Q: The target is a CsbD family protein: MNWDQVKGKWKEYSGKIQSEWGDLTDDEVAEVNGDRRALEGKIQSKYGKSKEEAEREVDDFLSRH

The starting antibody Fv, with heavy (HC) and light (LC) chains each numbered sequentially, is: VH: QVQLVESGGGVVRPGRSLRLSCAASGFTLSSYNMNWVRQAPGKGLEWVAYITRKKDWDYYRDSVKGRFTISRDDSKNTLYLQMNSLRTEDTAVYYCARGGKYEGGVIVNNRIMDVWGLGTTVTVSS VL: DIVMTQSPLSLSVTPGEPASISCRSSQSLLSRNGINFLDWYLQKPGHSPQLLIYLASNRFSGVPDRFSGSGSGTEYTLKISRVEAEDVGVYYCMQTLRMPRTFGQGTKLEIK

Computed backbone of the complex, before any changes:
């Protein structure tokens, strides 16, 4: 899938997001609200990742789904 | 103390609507994520709907999407479930349940259901 | 959706004897940070459900220490070291890793 699909149906895809990054709280997932950079920021803070690492994780997620 | 009390259940024909209420006392409803859970007669528990305290983000099981709406009125400290286009398979006792509270990096408190109401019965039959 | 499967679906126990209930998930509930997103609930006859165990192994406030939870990944167990009459009811596991939240089908505990 691509990010435009995820952004447009954020609630629908949030289960896949939670399977991938299960340590994000329900409120954090809601705060992301389809904003890719917000998701990357949550990944950075929750898992101690760099910006580039978080970008790669999101790219990898999109390629698998 | 801390209490949840559901009301608004009843007997209705298929295709009709009901609105369930869940009155909270002893705590501020707007500080918690909230759930509706149902139990059909003689059956197990089934999660129905969820609303977060931030952004009022709502989530539903697939079988009720488009028919049910969770909402809350913070001024009345009350949670609601609007149920439209009711079907016989919606027959159940409906419980509201308090989610965990966000507090200082304690992730797990927001996913539990630590306080449950007494339940209100919805019967959908012709 | 994550399917939760409990076994046994029913058990009958002599008071004072141990009981064990299993719960399996169709996907791992273990997060990268090592958290198992599985909770246990009890519904006593005629009552609303009540939380017993959260995150696989943590007893909720007021739950007697004869209740314990264990497991990781896709397999989880609730144990009661000595069953008492007040423990009668239906036990449910529930995954909280992702939406939609899903329950197991329940395990009915009875006293012989």

A: All structures and binding outcomes here are computed predictions, untested by experiment.

Q: LC Met99 hydrogen-bonds through its backbone to target Gln18. Does M99Y cost us anything in binding?

A: Yes, predicted binding falls sharply. The tyrosine lies against target Gly15 and still bonds to Gln18, so the contacts don't explain the loss.

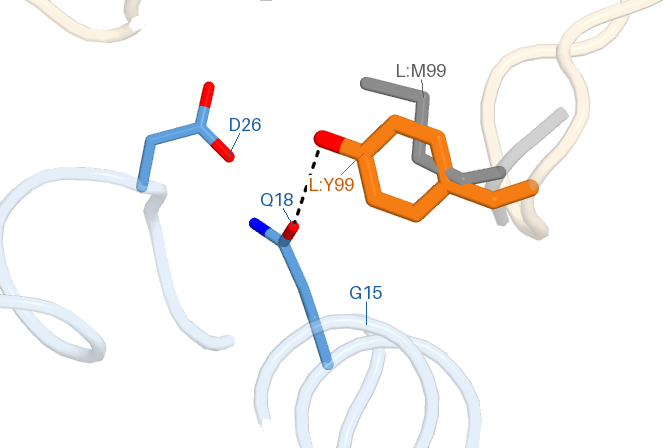
LC M99Y near target Gly15 and Gln18, with the old side chain in gray overlaid on the new pose, the new one in orange and target residues in blue. Dashes in these pictures mark polar contacts in a single prediction; some don't hold up in repeat predictions, and the text doesn't count them.

Q: LC Ser31 hydrogen-bonds to target Asp23. Does S31E weaken or strengthen the association?

A: It greatly weakens the predicted association, and no reliable pose emerges. A carboxylate in place of the hydroxyl probably repels Asp23.

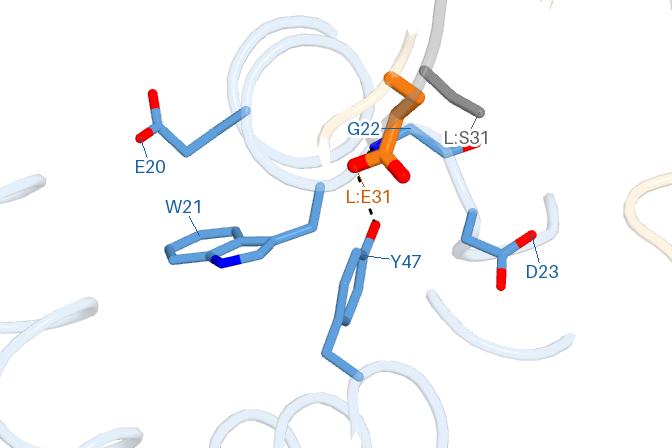
LC S31E near target Glu20, Asp23 and Tyr47.

Q: HC Tyr59 only grazes target Lys11, Ser14 and Gly15. Tell me whether Y59W gains or loses affinity.

A: It gains predicted affinity and becomes the parent. The tryptophan packs against target Ser14 and hydrogen-bonds to it, while LC Arg32 adds a bond to the backbone of target Glu20. The larger ring seems to reach a helix that tyrosine only skims.

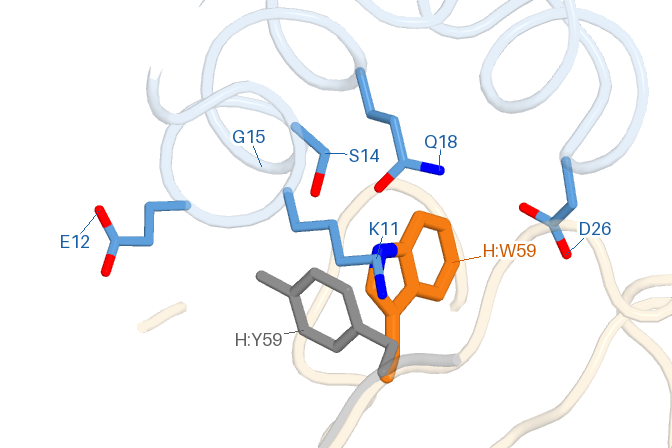
HC Y59W near target Lys11, Ser14 and Gly15.

Q: HC Asn33 sits at the fringe of target Asp26 and Asp27. Assess whether N33D damages binding.

A: It does; modelled binding suffers badly, and the pose is uncertain. A negative charge beside two aspartates is a likely cause.

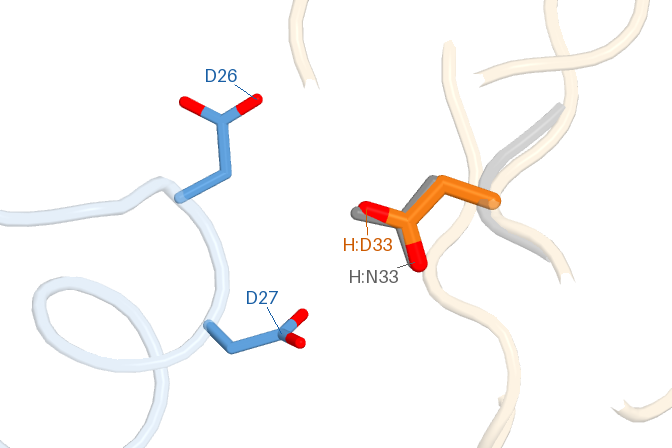
HC N33D overlaid on the parent's pose, beside target Asp26 and Asp27.

Q: HC Arg111 hydrogen-bonds to the backbone of target Gly22 and Leu24. Could R111V cost the binder some of its grip?

A: Yes, the predicted grip loosens greatly, leaving no dependable pose. Valine's short side chain cannot donate hydrogen bonds, so an anchor on this target loop is presumably gone.

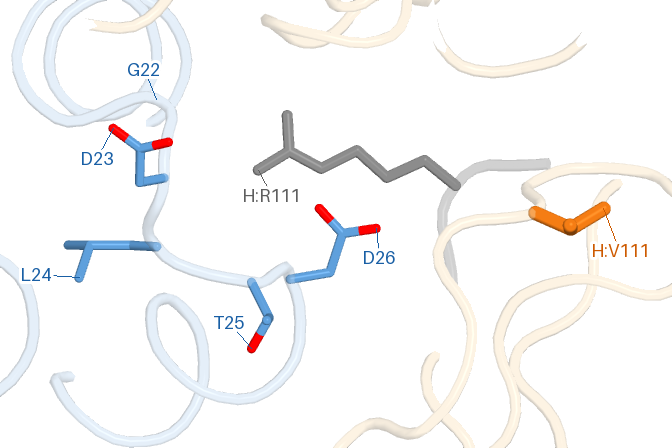
HC R111V overlaid on the parent's pose, beside target Gly22 and Leu24.

Q: LC Arg98 rests on target Gly15 and hydrogen-bonds to its backbone and to Ser19. Consider R98L. Does it raise, lower or preserve binding?

A: It lowers computed binding steeply. Leucine hardly reaches either residue, and LC Met99 loses its bond to target Gln18, although HC Asn110 now meets target Thr25. This helix appears to suit arginine's length and polar tip.

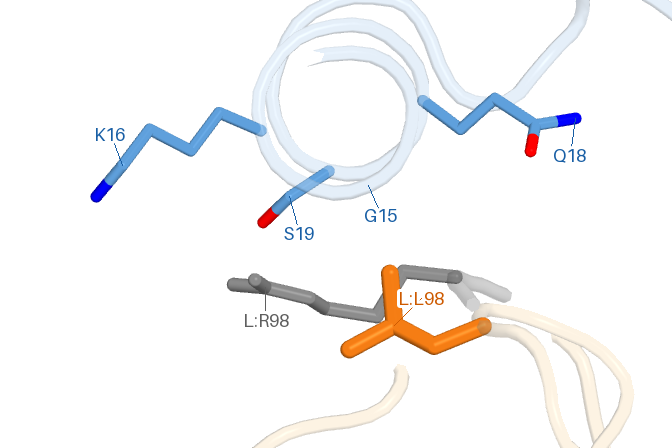
LC R98L near target Gly15, Gln18 and Ser19.

Q: Back at HC Asn33, with its faint contact to target Asp26 and Asp27, does N33R cost us anything?

A: Yes, some predicted binding is lost, even though arginine forms salt bridges with both aspartates. New hydrogen bonds appear elsewhere, but HC Lys54 loses its bridge to target Glu31, HC Trp57 leaves target Lys11, and LC Arg32 approaches the like-charged target Lys49. Fitting in the long side chain may shift the whole interface.

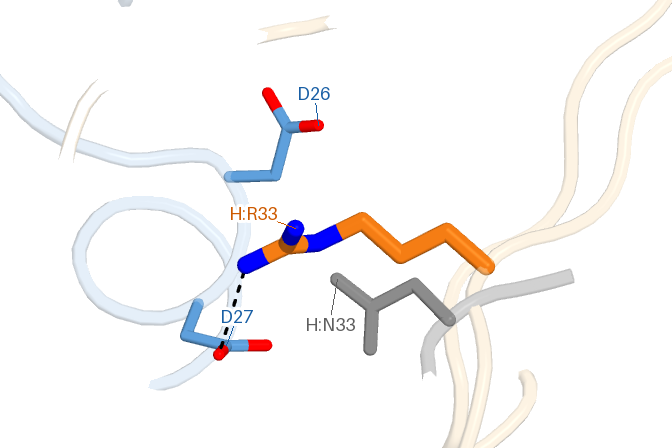
HC N33R beside target Asp26 and Asp27.

Q: LC Leu97 packs against target Ser19. Does the L97K mutant weaken or strengthen the association?

A: It weakens it severely in the prediction. Lysine only brushes target Gln18 and Ser19. Despite added HC contacts, LC Arg32 loses its bonds to target Glu20, and LC Arg98 its packing against target Gly15. Leucine may help seat the LC loops.

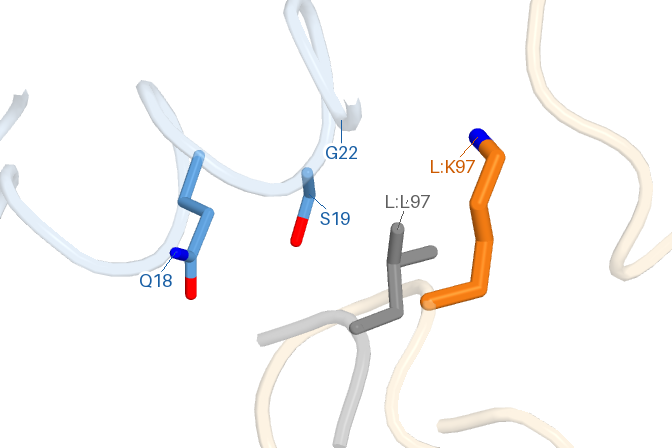
LC L97K near target Gln18, Ser19 and Gly22.

Q: LC Asn33 touches target Asp23 and Tyr47, and its backbone bonds to Asp23. Tell me whether N33L gains or loses affinity.

A: Neither; expected affinity is about the same, and the parent stays. Leucine keeps those contacts and adds one with target Lys46. The mutation is probably tolerated because the hydrogen bond comes from the backbone.

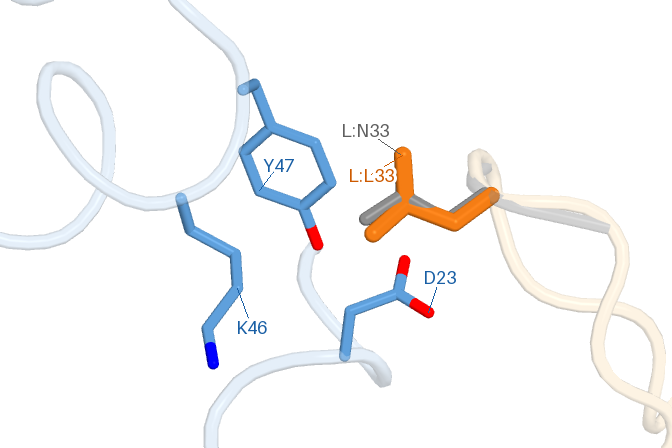
LC N33L near target Asp23, Lys46 and Tyr47.

Q: Returning to LC Leu97, which leans on target Ser19, assess whether L97G damages binding.

A: It does; predicted binding suffers, though less than with lysine. Glycine scarcely meets Ser19, and among other shifts LC Arg32 again loses its bond to the backbone of target Glu20 and nears target Lys49. Both mutants suggest that leucine's packing steadies the surrounding contacts.

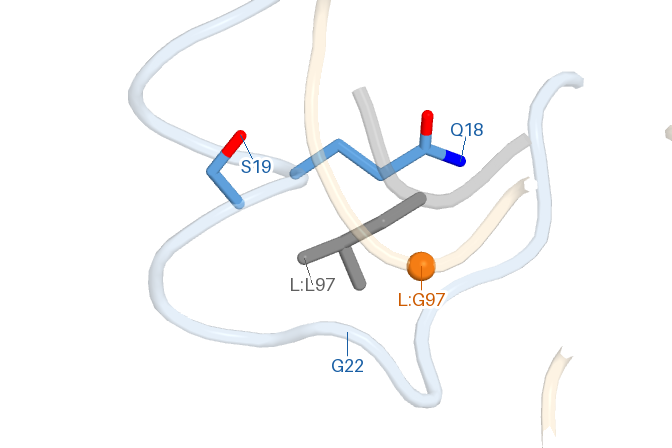
LC L97G near target Gln18, Ser19 and Gly22.

Q: LC Arg32 forms salt bridges with target Glu20 and Glu57, lies against Tyr47, and has hydrogen bonds to Asp23 and the Glu20 backbone. Could R32N cost some grip?

A: Yes, the modelled grip loosens drastically, with no trustworthy pose. Short, neutral asparagine presumably cannot replace the bridges to the glutamates.

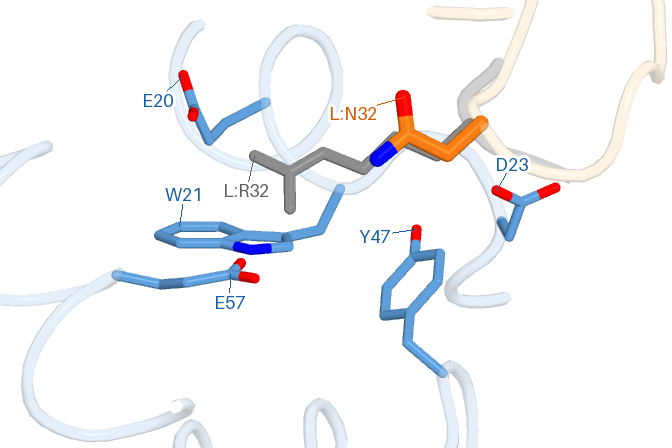
LC R32N overlaid on the parent's pose, near target Glu20, Tyr47 and Glu57.

Q: Consider LC R32L, replacing that same bridging arginine. Does it raise, lower or preserve binding?

A: It lowers predicted binding by a wide margin. Leucine keeps the contact with target Tyr47 and the backbone bond to Asp23, but the salt bridges vanish and LC contacts around target Gln18 and Ser19 rearrange. Taken with asparagine, this points to a need for arginine's charge and reach.

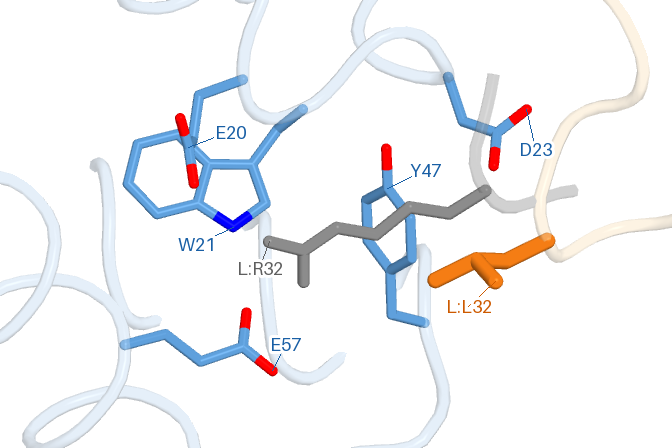
LC R32L near target Glu20, Tyr47 and Glu57.

Q: HC Trp57 spreads over target Lys11, Ser14, Asp26, Val29 and Ala30. Does W57Y cost us anything?

A: No, it gains predicted binding and becomes the parent, keeping HC Y59W. Tyrosine still packs against target Lys11 and Ala30, and now touches and hydrogen-bonds to target Asn33. That bond may explain the gain, which comes even though HC Lys54 loses its bridge to target Glu31.

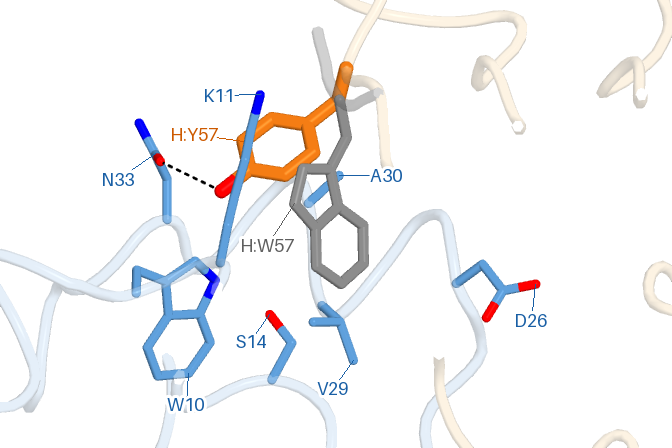
HC W57Y near target Lys11, Ala30 and Asn33.

Q: HC Lys55 makes only glancing contact with target Ala30 and Glu31. Does K55I weaken or strengthen the association?

A: It does neither appreciably in the prediction, so the mutation is not kept. Isoleucine settles against Ala30, but this contact seems too peripheral to matter.

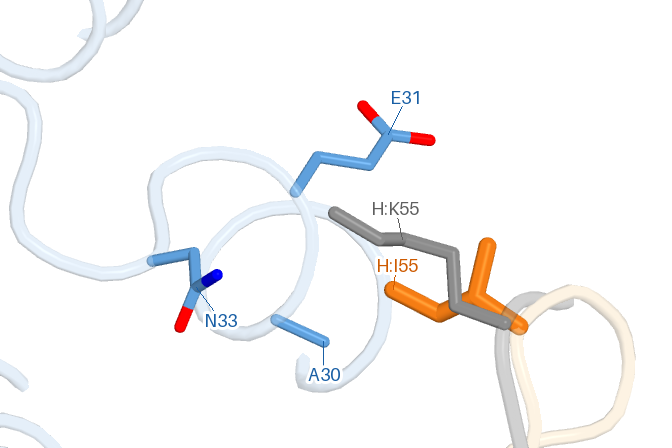
HC K55I near target Ala30, Glu31 and Asn33.

Q: In this parent, HC Asn33 hydrogen-bonds to target Asp27. Tell me whether N33K gains or loses affinity.

A: It loses a great deal of predicted affinity. Lysine forms a salt bridge with target Asp26, but the Asp27 bond goes, and LC Arg32 loses its bonds to target Glu20. With aspartate and arginine also unfavorable, the position appears to prefer a small, neutral side chain.

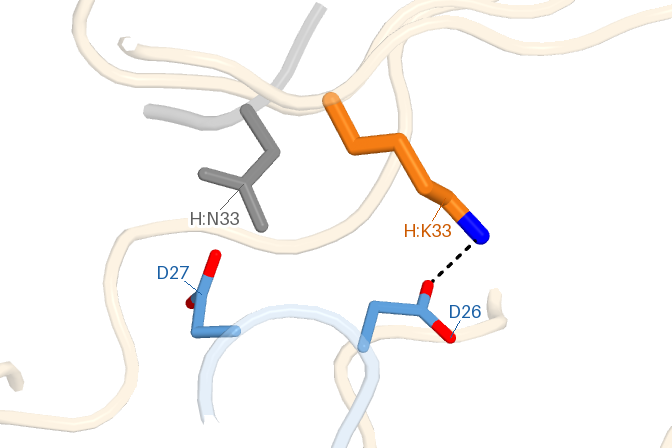
HC N33K beside target Asp26 and Asp27.

Q: Which design comes out best?

A: HC W57Y+Y59W, which is predicted to bind far better than the starting antibody: VH: QVQLVESGGGVVRPGRSLRLSCAASGFTLSSYNMNWVRQAPGKGLEWVAYITRKKDYDWYRDSVKGRFTISRDDSKNTLYLQMNSLRTEDTAVYYCARGGKYEGGVIVNNRIMDVWGLGTTVTVSS VL: DIVMTQSPLSLSVTPGEPASISCRSSQSLLSRNGINFLDWYLQKPGHSPQLLIYLASNRFSGVPDRFSGSGSGTEYTLKISRVEAEDVGVYYCMQTLRMPRTFGQGTKLEIK

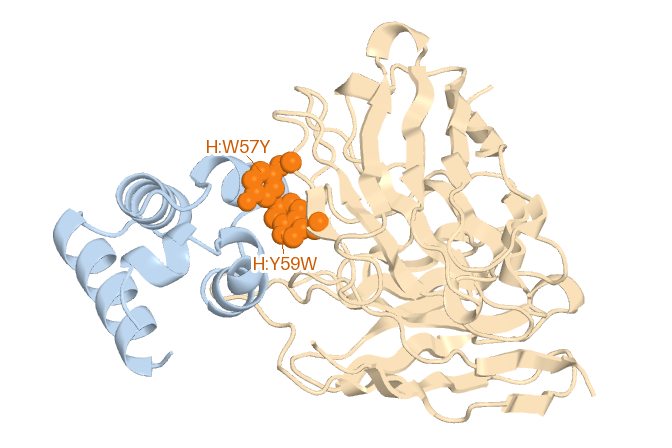
The final complex, with the target pale blue, the binder pale orange and the HC W57Y+Y59W side chains as orange spheres.

Q: What does this target want from a binder?

A: The predictions favor aromatic side chains that can also hydrogen-bond: HC Tyr57 reaching target Asn33, and HC Trp59 against target Ser14, Asp26, Val29 and Ala30. They also favor well-placed arginines, with LC Arg32 at target Glu20 and Glu57, LC Arg98 at target Gly15 and Ser19, and HC Arg111 on the backbone of target Gly22 and Leu24.

Small, neutral polar residues suit LC Ser31 and HC Asn33, which face target aspartates, while LC Leu97 and Met99 do better than the replacements tried. HC Tyr50, Arg53 and Asp58 and LC Arg101 also make polar contacts, though no mutant tests them. LC Asn33 and HC Lys55 accept a hydrophobic replacement without benefit.

The predictions disfavor placing acids beside the target's aspartates, shortening the anchoring arginines, and putting a long positive side chain at HC position 33, where new salt bridges come with losses elsewhere.